# Reshaping a nanobody's interface with an archaeal NUDIX hydrolase

A surface that mixes exposed aromatic rings with charges of both signs poses an awkward chemical problem: a binder has to cover the rings without burying a polar group that has no partner. The site in this run, on a NUDIX hydrolase from a Methanomicrobiales archaeon, was of that kind, and the binder was a nanobody. All structures and effects described here came from computation, and none was measured in an experiment.

Target sequence: MIPGEVPMIPAARSRPVEYEARNILASGGYHASRFSGLCSPVNVVGFNTRDLLLVQVRRARKPPGSITEINARFRTDLDSLRKIGGPRYCRKELWLYNLQEGWRSFEVFPGGVMELPEPRTGGRWP

Starting nanobody: QVQLVESGGGLVQAEGSLRLSCLVSGDIDSISDAGWYRQAPGKQREFVARIDFDDDTLYADSVRGRFTISKDNSKKTLYLQMGSLQPEDTAVYYCRLFNSPKYWGQGTQVTVSS

A model of the two together, with the target as the first chain:
Amino acid sequence: MIPGEVPMIPAARSRPVEYEARNILASGGYHASRFSGLCSPVNVVGFNTRDLLLVQVRRARKPPGSITEINARFRTDLDSLRKIGGPRYCRKELWLYNLQEGWRSFEVFPGGVMELPEPRTGGRWP
Amino acid sequence: QVQLVESGGGLVQAEGSLRLSCLVSGDIDSISDAGWYRQAPGKQREFVARIDFDDDTLYADSVRGRFTISKDNSKKTLYLQMGSLQPEDTAVYYCRLFNSPKYWGQGTQVTVSS
Repeated sequence: MIPGEVPMIPAARSRPVEYEARNILASGGYHASRFSGLCSPVNVVGFNTRDLLLVQVRRARKPPGSITEINARFRTDLDSLRKIGGPRYCRKELWLYNLQEGWRSFEVFPGGVMELPEPRTGGRWP
Repeated sequence: QVQLVESGGGLVQAEGSLRLSCLVSGDIDSISDAGWYRQAPGKQREFVARIDFDDDTLYADSVRGRFTISKDNSKKTLYLQMGSLQPEDTAVYYCRLFNSPKYWGQGTQVTVSS
């Protein structure tokens, strides 16, 4: 590290996980785009003729485990997503990626999350 | 639609090496999150190796240190370099793209003689 310079975290600048989520939505027939704002609780927006999806994307080092653990671990991020207003057909989703399990996706409600039975990402690693 | 064709298998003596290839064709821009599985006669298909969109890799414990997964998107090809092969590595090897439909190809046979 160069003296006097604050280290930049490469993963935060590159954000490959957000690009992958956008590409997955695009492959599924959505018009999809990344939000690149520093404080935005939404990382990817996707829409088609039926849905408007506001997607929060996170990469975890370890599998996050239970619904209770997910609500606790991502509380601040989820609460920020919950505060976003939108039309009634708007759906708010959390997509979590980790190397061991792959993707897990959840619908986000004011009081919790529910894991999607047919995730857009094709499910978890076998 | 996307097609996966595995190749590079064959008969090899123990302690030998092989490199498997998986050519990806069809409506896909690049290999992203992909991996290798294998199935020995009479056994269930088991995980071997994975490489993701950040080029991070994961290996089954039985192959760690002996096998190396890689990809070359200029050729849309996923590779598995297998070294220090043992008779227990005898199996049909399959590649998979994790964001694609759940179809398996024909695979490529690897046979390791003692």

Residues are numbered sequentially along each chain, without an antibody numbering scheme. Every replacement was in the nanobody, and each mutant was made from and compared with the reference, the best design up to that point.

## F53→W

F53, in CDR2, lay against the target's P16, V17, E20, Y97 and W103. Enlarging it to tryptophan was predicted to be very damaging. The mutant could not be placed reliably on the target, perhaps because the larger ring did not fit with the nanobody seated as it was.

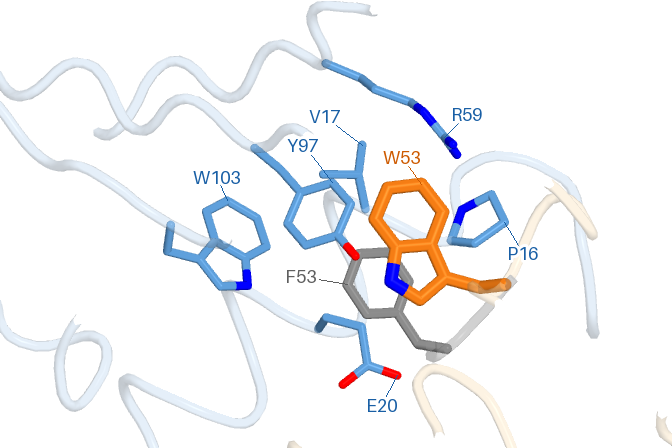
F53→W near the target's P16, V17, E20, Y97 and W103, with the old side chain gray, the new one orange and target residues blue. Throughout, dashed lines are the polar contacts of just the one model drawn; a bond that most other predictions lack is treated as absent in the text.

## F53→W and N99→G

The same tryptophan was paired with glycine at N99, a CDR3 residue that hydrogen-bonded to the target's E20. This mutant was predicted to bind far worse, and its position was uncertain. Removing the amide evidently did not rescue the tryptophan.

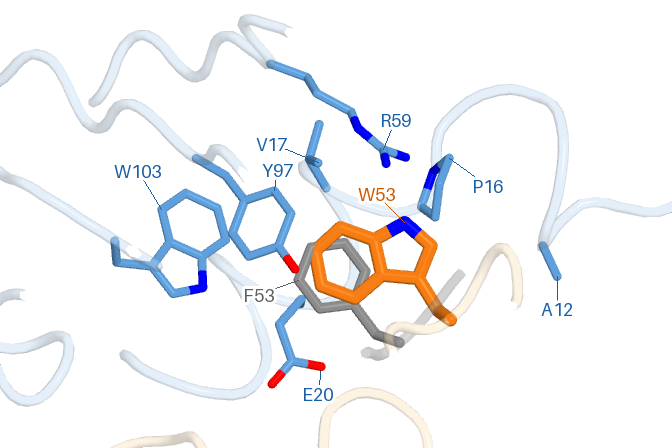
F53→W with the target's P16, V17, E20, R59, Y97 and W103.

## T57→V and L58→M

In CDR2, T57 only grazed the target's L99, while L58 rested against it. Valine and methionine together were predicted to impair binding. V57 remained marginal, and M58 reached the target's Q100 as well as L99. The contacts did not explain the loss.

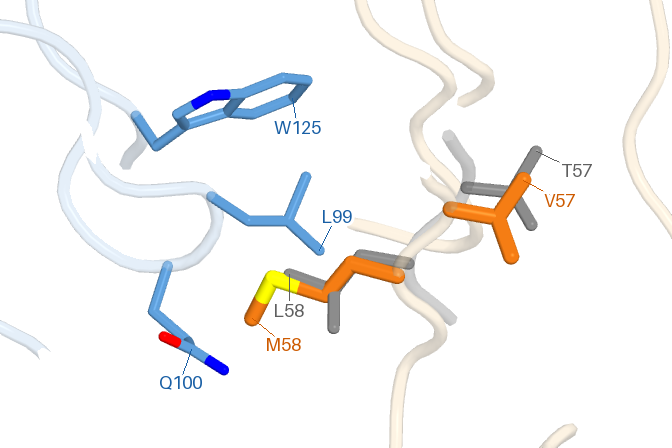
T57→V and L58→M beside the target's L99, Q100 and W125.

## S32→G, D56→E, L58→F and R96→S

S32 in CDR1 hydrogen-bonded to the target's E20, and D56 in CDR2 formed a salt bridge with its R59. Both D56 and L58 touched the target's L99, while R96 in CDR3 brushed its P126. The prediction was for much weaker binding. No dependable complex emerged, and the blame could not be divided among the replacements.

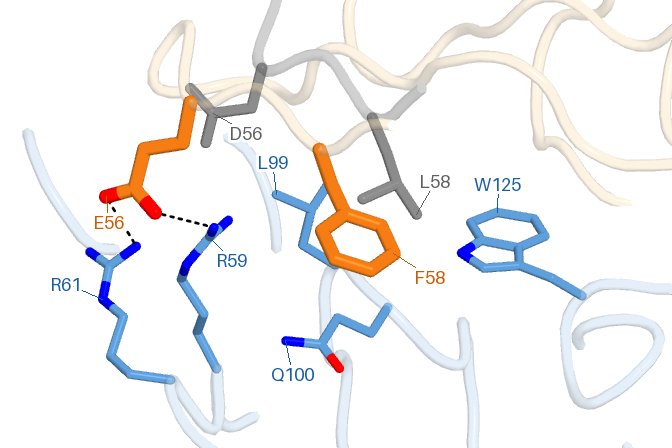
D56→E and L58→F near the target's R59, L99 and Q100.

## D33→W and R50→M

D33 in CDR1 had only glancing contact with the target's Y97 and W125. R50 in CDR2 lay against the target's Y97, L99 and W125, hydrogen-bonding to Y97 and to the L99 backbone. The pair was predicted to be damaging, and the binding mode was unresolved. Methionine cannot donate those hydrogen bonds, though the added bulk at 33 may also have mattered.

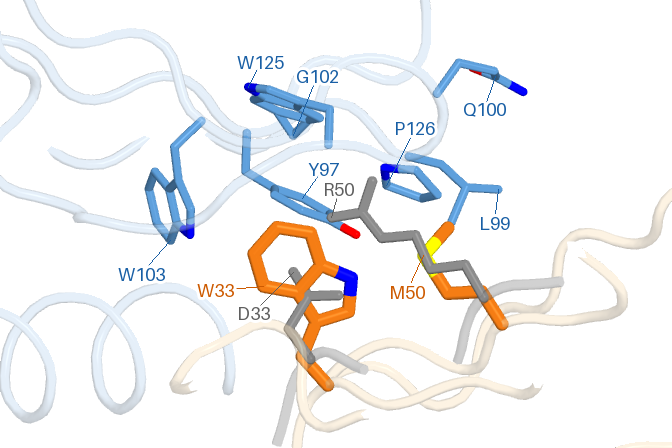
D33→W and R50→M among the target's Y97, L99, W103 and W125.

## D29→L and N99→L

D29 in CDR1 had no persistent contact, whereas N99 had its hydrogen bond to the target's E20. With leucine at both, the nanobody was predicted to bind far worse. Its placement was unclear, but a hydrocarbon next to a carboxylate, or one left facing solvent, could have been costly.

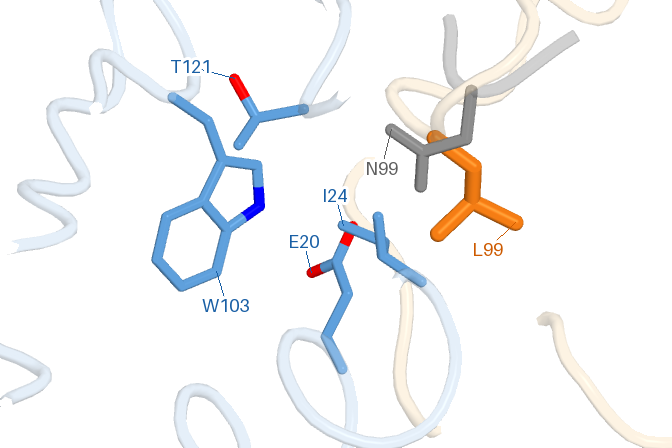
N99→L near the target's E20, I24, W103 and T121.

## L58→H and F98→M

L58 covered the target's L99, and F98 in CDR3 met the target's W125. Their replacement was predicted to impair binding severely. With no trustworthy arrangement to inspect, it could only be supposed that altering both hydrophobic contacts at once had loosened the fit.

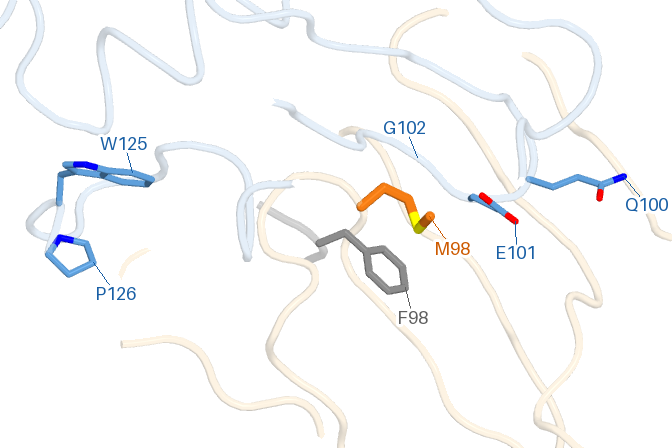
F98→M near the target's G102, W125 and P126.

## D29→S, S30→G, S32→T and R50→K

In CDR1, D29 and S30 had no lasting contacts, and S32 bonded to the target's E20. R50 spanned the target's Y97, L99 and W125. This combination was predicted to be advantageous and became the reference.

The nanobody shifted on the target. S29 skimmed the target's S27, and G30 its N23, I24 and S27. T32 settled against the target's E20, I24 and W103, hydrogen-bonding to W103. K50 kept the contact with the target's L99 and its backbone but left Y97, which the nanobody's D33 now touched and hydrogen-bonded. N99 lost its bond to the target's E20. Threonine, offering both a methyl and a hydroxyl, plausibly suited this partly hydrophobic niche, although no single replacement could be credited.

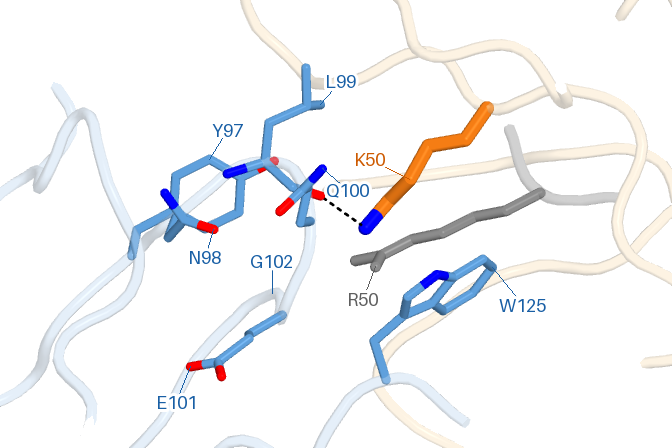
R50→K with the target's Y97, L99, Q100 and W125.

## D54→S

D54 in CDR2 now touched the target's S14, hydrogen-bonded to its R15 backbone and formed a salt bridge with R59. Serine was predicted to be tolerated, with essentially no change, and the reference stayed. S54 kept just a hydrogen bond to the target's R59. A neutral partner may have sufficed because the nanobody's D52 and D56 offered negative charge nearby.

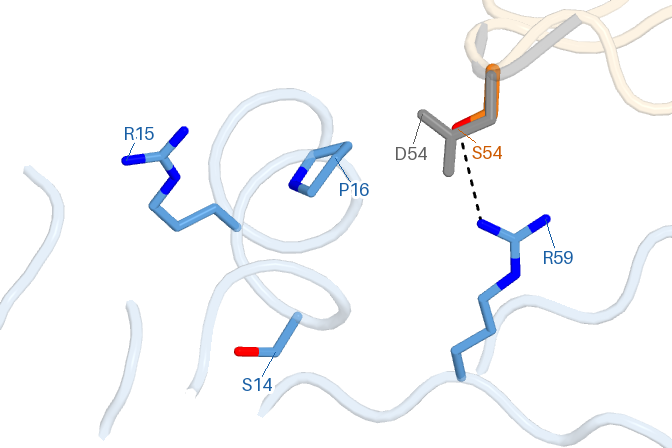
D54→S beside the target's S14, R15, P16 and R59.

## F53→W

In the current reference, F53 contacted the target's V17, E20 and Y97, but no longer P16 or W103. This time tryptophan was predicted to improve binding, and it was carried forward.

The nanobody moved again. W53 retained those contacts, reached the target's R59 and hydrogen-bonded to its R15 backbone, something phenylalanine cannot do. Since the same replacement had been very damaging in the starting design, the intervening changes in CDR1 and at position 50 had probably seated the nanobody so that the indole could fit.

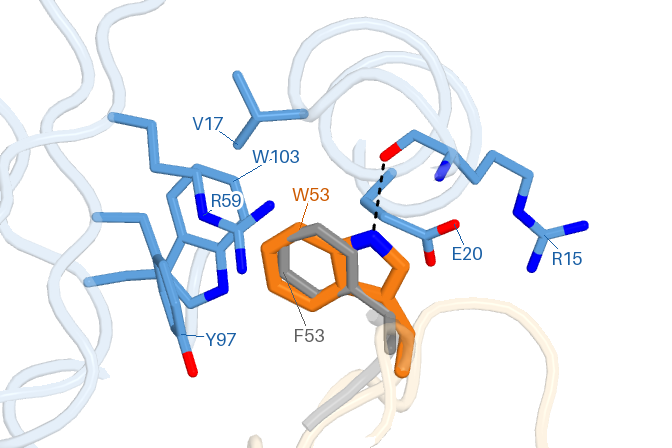
F53→W among the target's R15, V17, E20, R59 and Y97.

## F98→H

F98 lay along the target's R124, W125 and P126. Histidine here was predicted to make binding far worse. The nanobody reoriented, and H98 ended up against the target's E20. T32 exchanged the target's I24 and W103 for V17 and a hydrogen bond to E20, while D33 picked up the target's L99. In this background, the smaller, more polar ring seemed unable to hold the W125 loop.

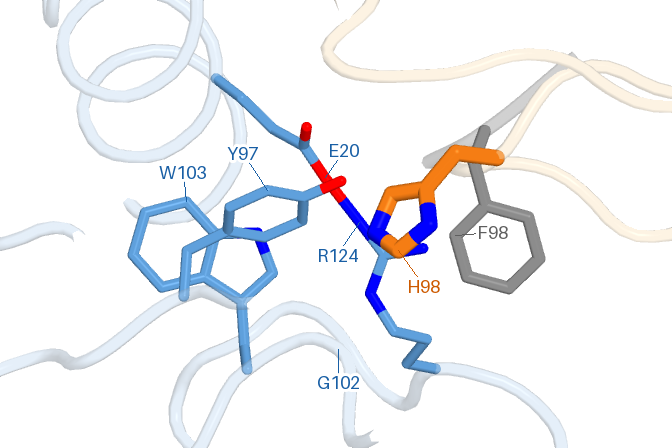
F98→H, with the old binder laid onto the new pose, near the target's E20, Y97, W103 and R124.

## D52→N and F98→H

The same histidine replaced F98 at the target's W125 loop, now with asparagine at D52. That CDR2 aspartate had formed a salt bridge with the target's R59, hydrogen-bonded to Y97 and touched Y97 and L99. The double mutant was predicted to bind better and took over as the reference.

N52 kept only the bond to the target's Y97. H98 stayed against the target's W125 and hydrogen-bonded to its T121 backbone. The framework residue F47 moved from the target's W125 to P126, while K50 gained contact with P126 and a bond to the W125 backbone. D52→N was all that distinguished this mutant from the preceding one, so it made the difference when histidine was present. It may have eased the crowding of negative charge in CDR2, but it was never tested alone.

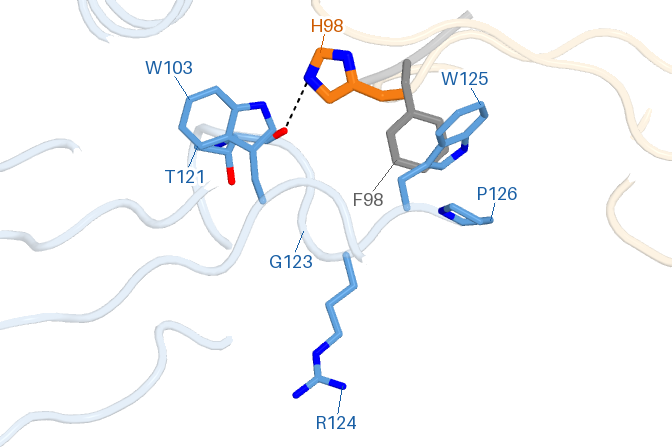
F98→H beside the target's T121, R124, W125 and P126.

## R96→Y

R96 made only a slight contact with the target's W125. Tyrosine was predicted to impair binding and was not kept. Y96 did lie against the target's W125 and P126, but F47 and K50 both lost P126, and K50 lost its bond to the W125 backbone. The new ring apparently displaced interactions worth more than its own.

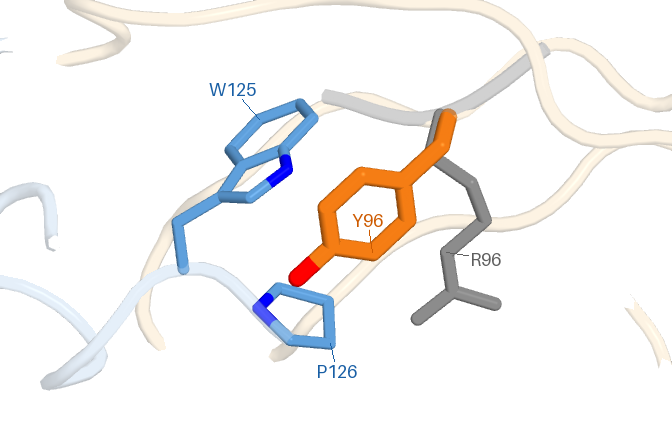
R96→Y next to the target's W125 and P126.

## G35→A, D56→Y, T57→Y and N99→Q

G35 in CDR1 grazed the target's W125, T57 its L99, and N99 its R120, T121 and G122. D56 was more engaged, pairing with the target's R59 and touching L99. Together, these replacements were predicted to be severely damaging. No credible complex was obtained, so the lost salt bridge and the added bulk both remained possible causes.

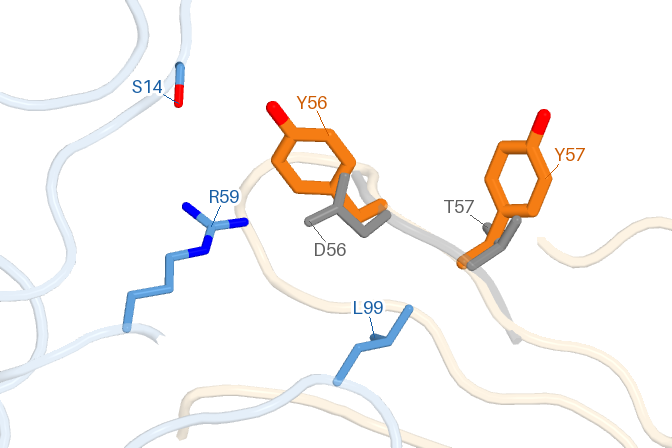
D56→Y and T57→Y, laid onto the earlier design's pose, near the target's S14, R59 and L99.

## D33→W

D33 hydrogen-bonded to the target's Y97 and lay against Y97 and W125. With tryptophan as the sole change, predicted binding fell sharply, and the nanobody had no well-defined position. An indole was probably too large for this spot and a poor substitute for the carboxylate, consistent with the earlier loss when it accompanied R50→M.

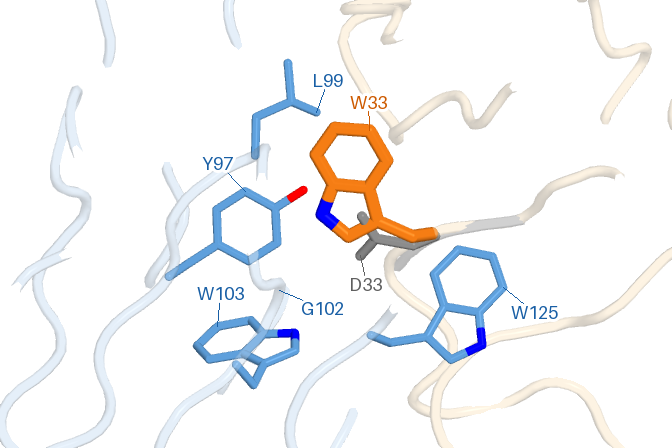
D33→W, laid onto the earlier design's pose, among the target's Y97, L99, W103 and W125.

## W53→K

W53 contacted the target's R15, V17, E20, R59 and Y97, with a hydrogen bond to the R15 backbone. The lysine mutant was predicted to bind much worse and could not be located with any certainty. Although the target's E20 offered an opposite charge, lysine lacked the broad ring face and may have been repelled by its R15 and R59.

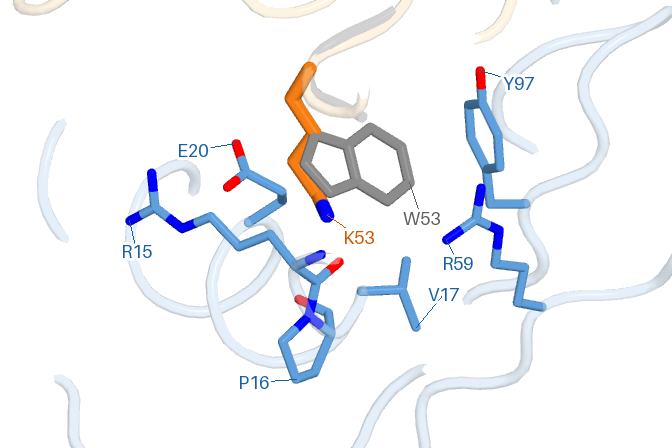
W53→K, laid onto the earlier design's pose, with the target's R15, V17, E20, R59 and Y97.

## T32→G

T32 nestled against the target's E20, I24 and W103 and hydrogen-bonded to W103. Removing its side chain was predicted to be highly damaging. G32 retained only a faint contact with the target's E20. Elsewhere, F47 and K50 lost the target's P126, and K50 its bond to the W125 backbone, suggesting that the threonine helped position the whole nanobody.

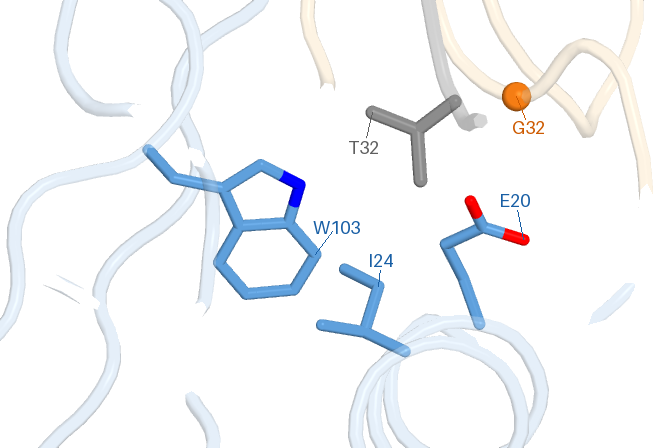
T32→G beside the target's E20, I24 and W103.

## The resulting design

The best design was the reference established by D52→N and F98→H, which also carried D29→S, S30→G, S32→T, R50→K and F53→W. It was predicted to bind far better than the starting nanobody, and its interface was modelled with confidence.

Final nanobody: QVQLVESGGGLVQAEGSLRLSCLVSGDISGITDAGWYRQAPGKQREFVAKINWDDDTLYADSVRGRFTISKDNSKKTLYLQMGSLQPEDTAVYYCRLHNSPKYWGQGTQVTVSS

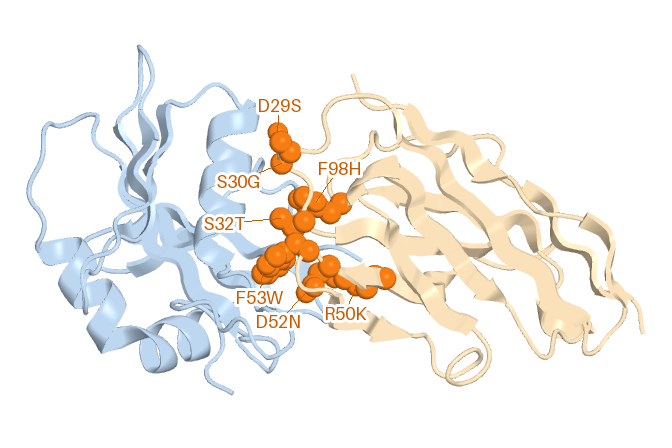
The whole final complex, with the target pale blue, the nanobody pale orange and side chains that differ from the start as orange spheres.

## What the target wants from a binder

The predictions favored a small side chain with both methyl and hydroxyl at nanobody position 32, against the target's E20, I24 and W103. At 53 they favored an aromatic ring over the target's V17, E20 and Y97, with tryptophan preferred only after the CDR1 and position 50 changes. The compact polar residues D33 and N52 supplied hydrogen bonds to the target's Y97. D54 and D56 paired with the target's R59, although serine served about as well at 54, and L58 covered the target's L99.

Along the target's C-terminal loop, the favored design used the framework rings Y37 and F47 against W125 and P126, and K50 to bond to the backbone of L99 and W125. H98 added a bond to the target's T121 backbone, but was favored only together with N52.

The predictions argued against glycine at 32, tryptophan at 33, lysine at 53 and tyrosine at 96. Added contacts did not guarantee better predicted binding, and a replacement's value could reverse when other parts of the nanobody changed.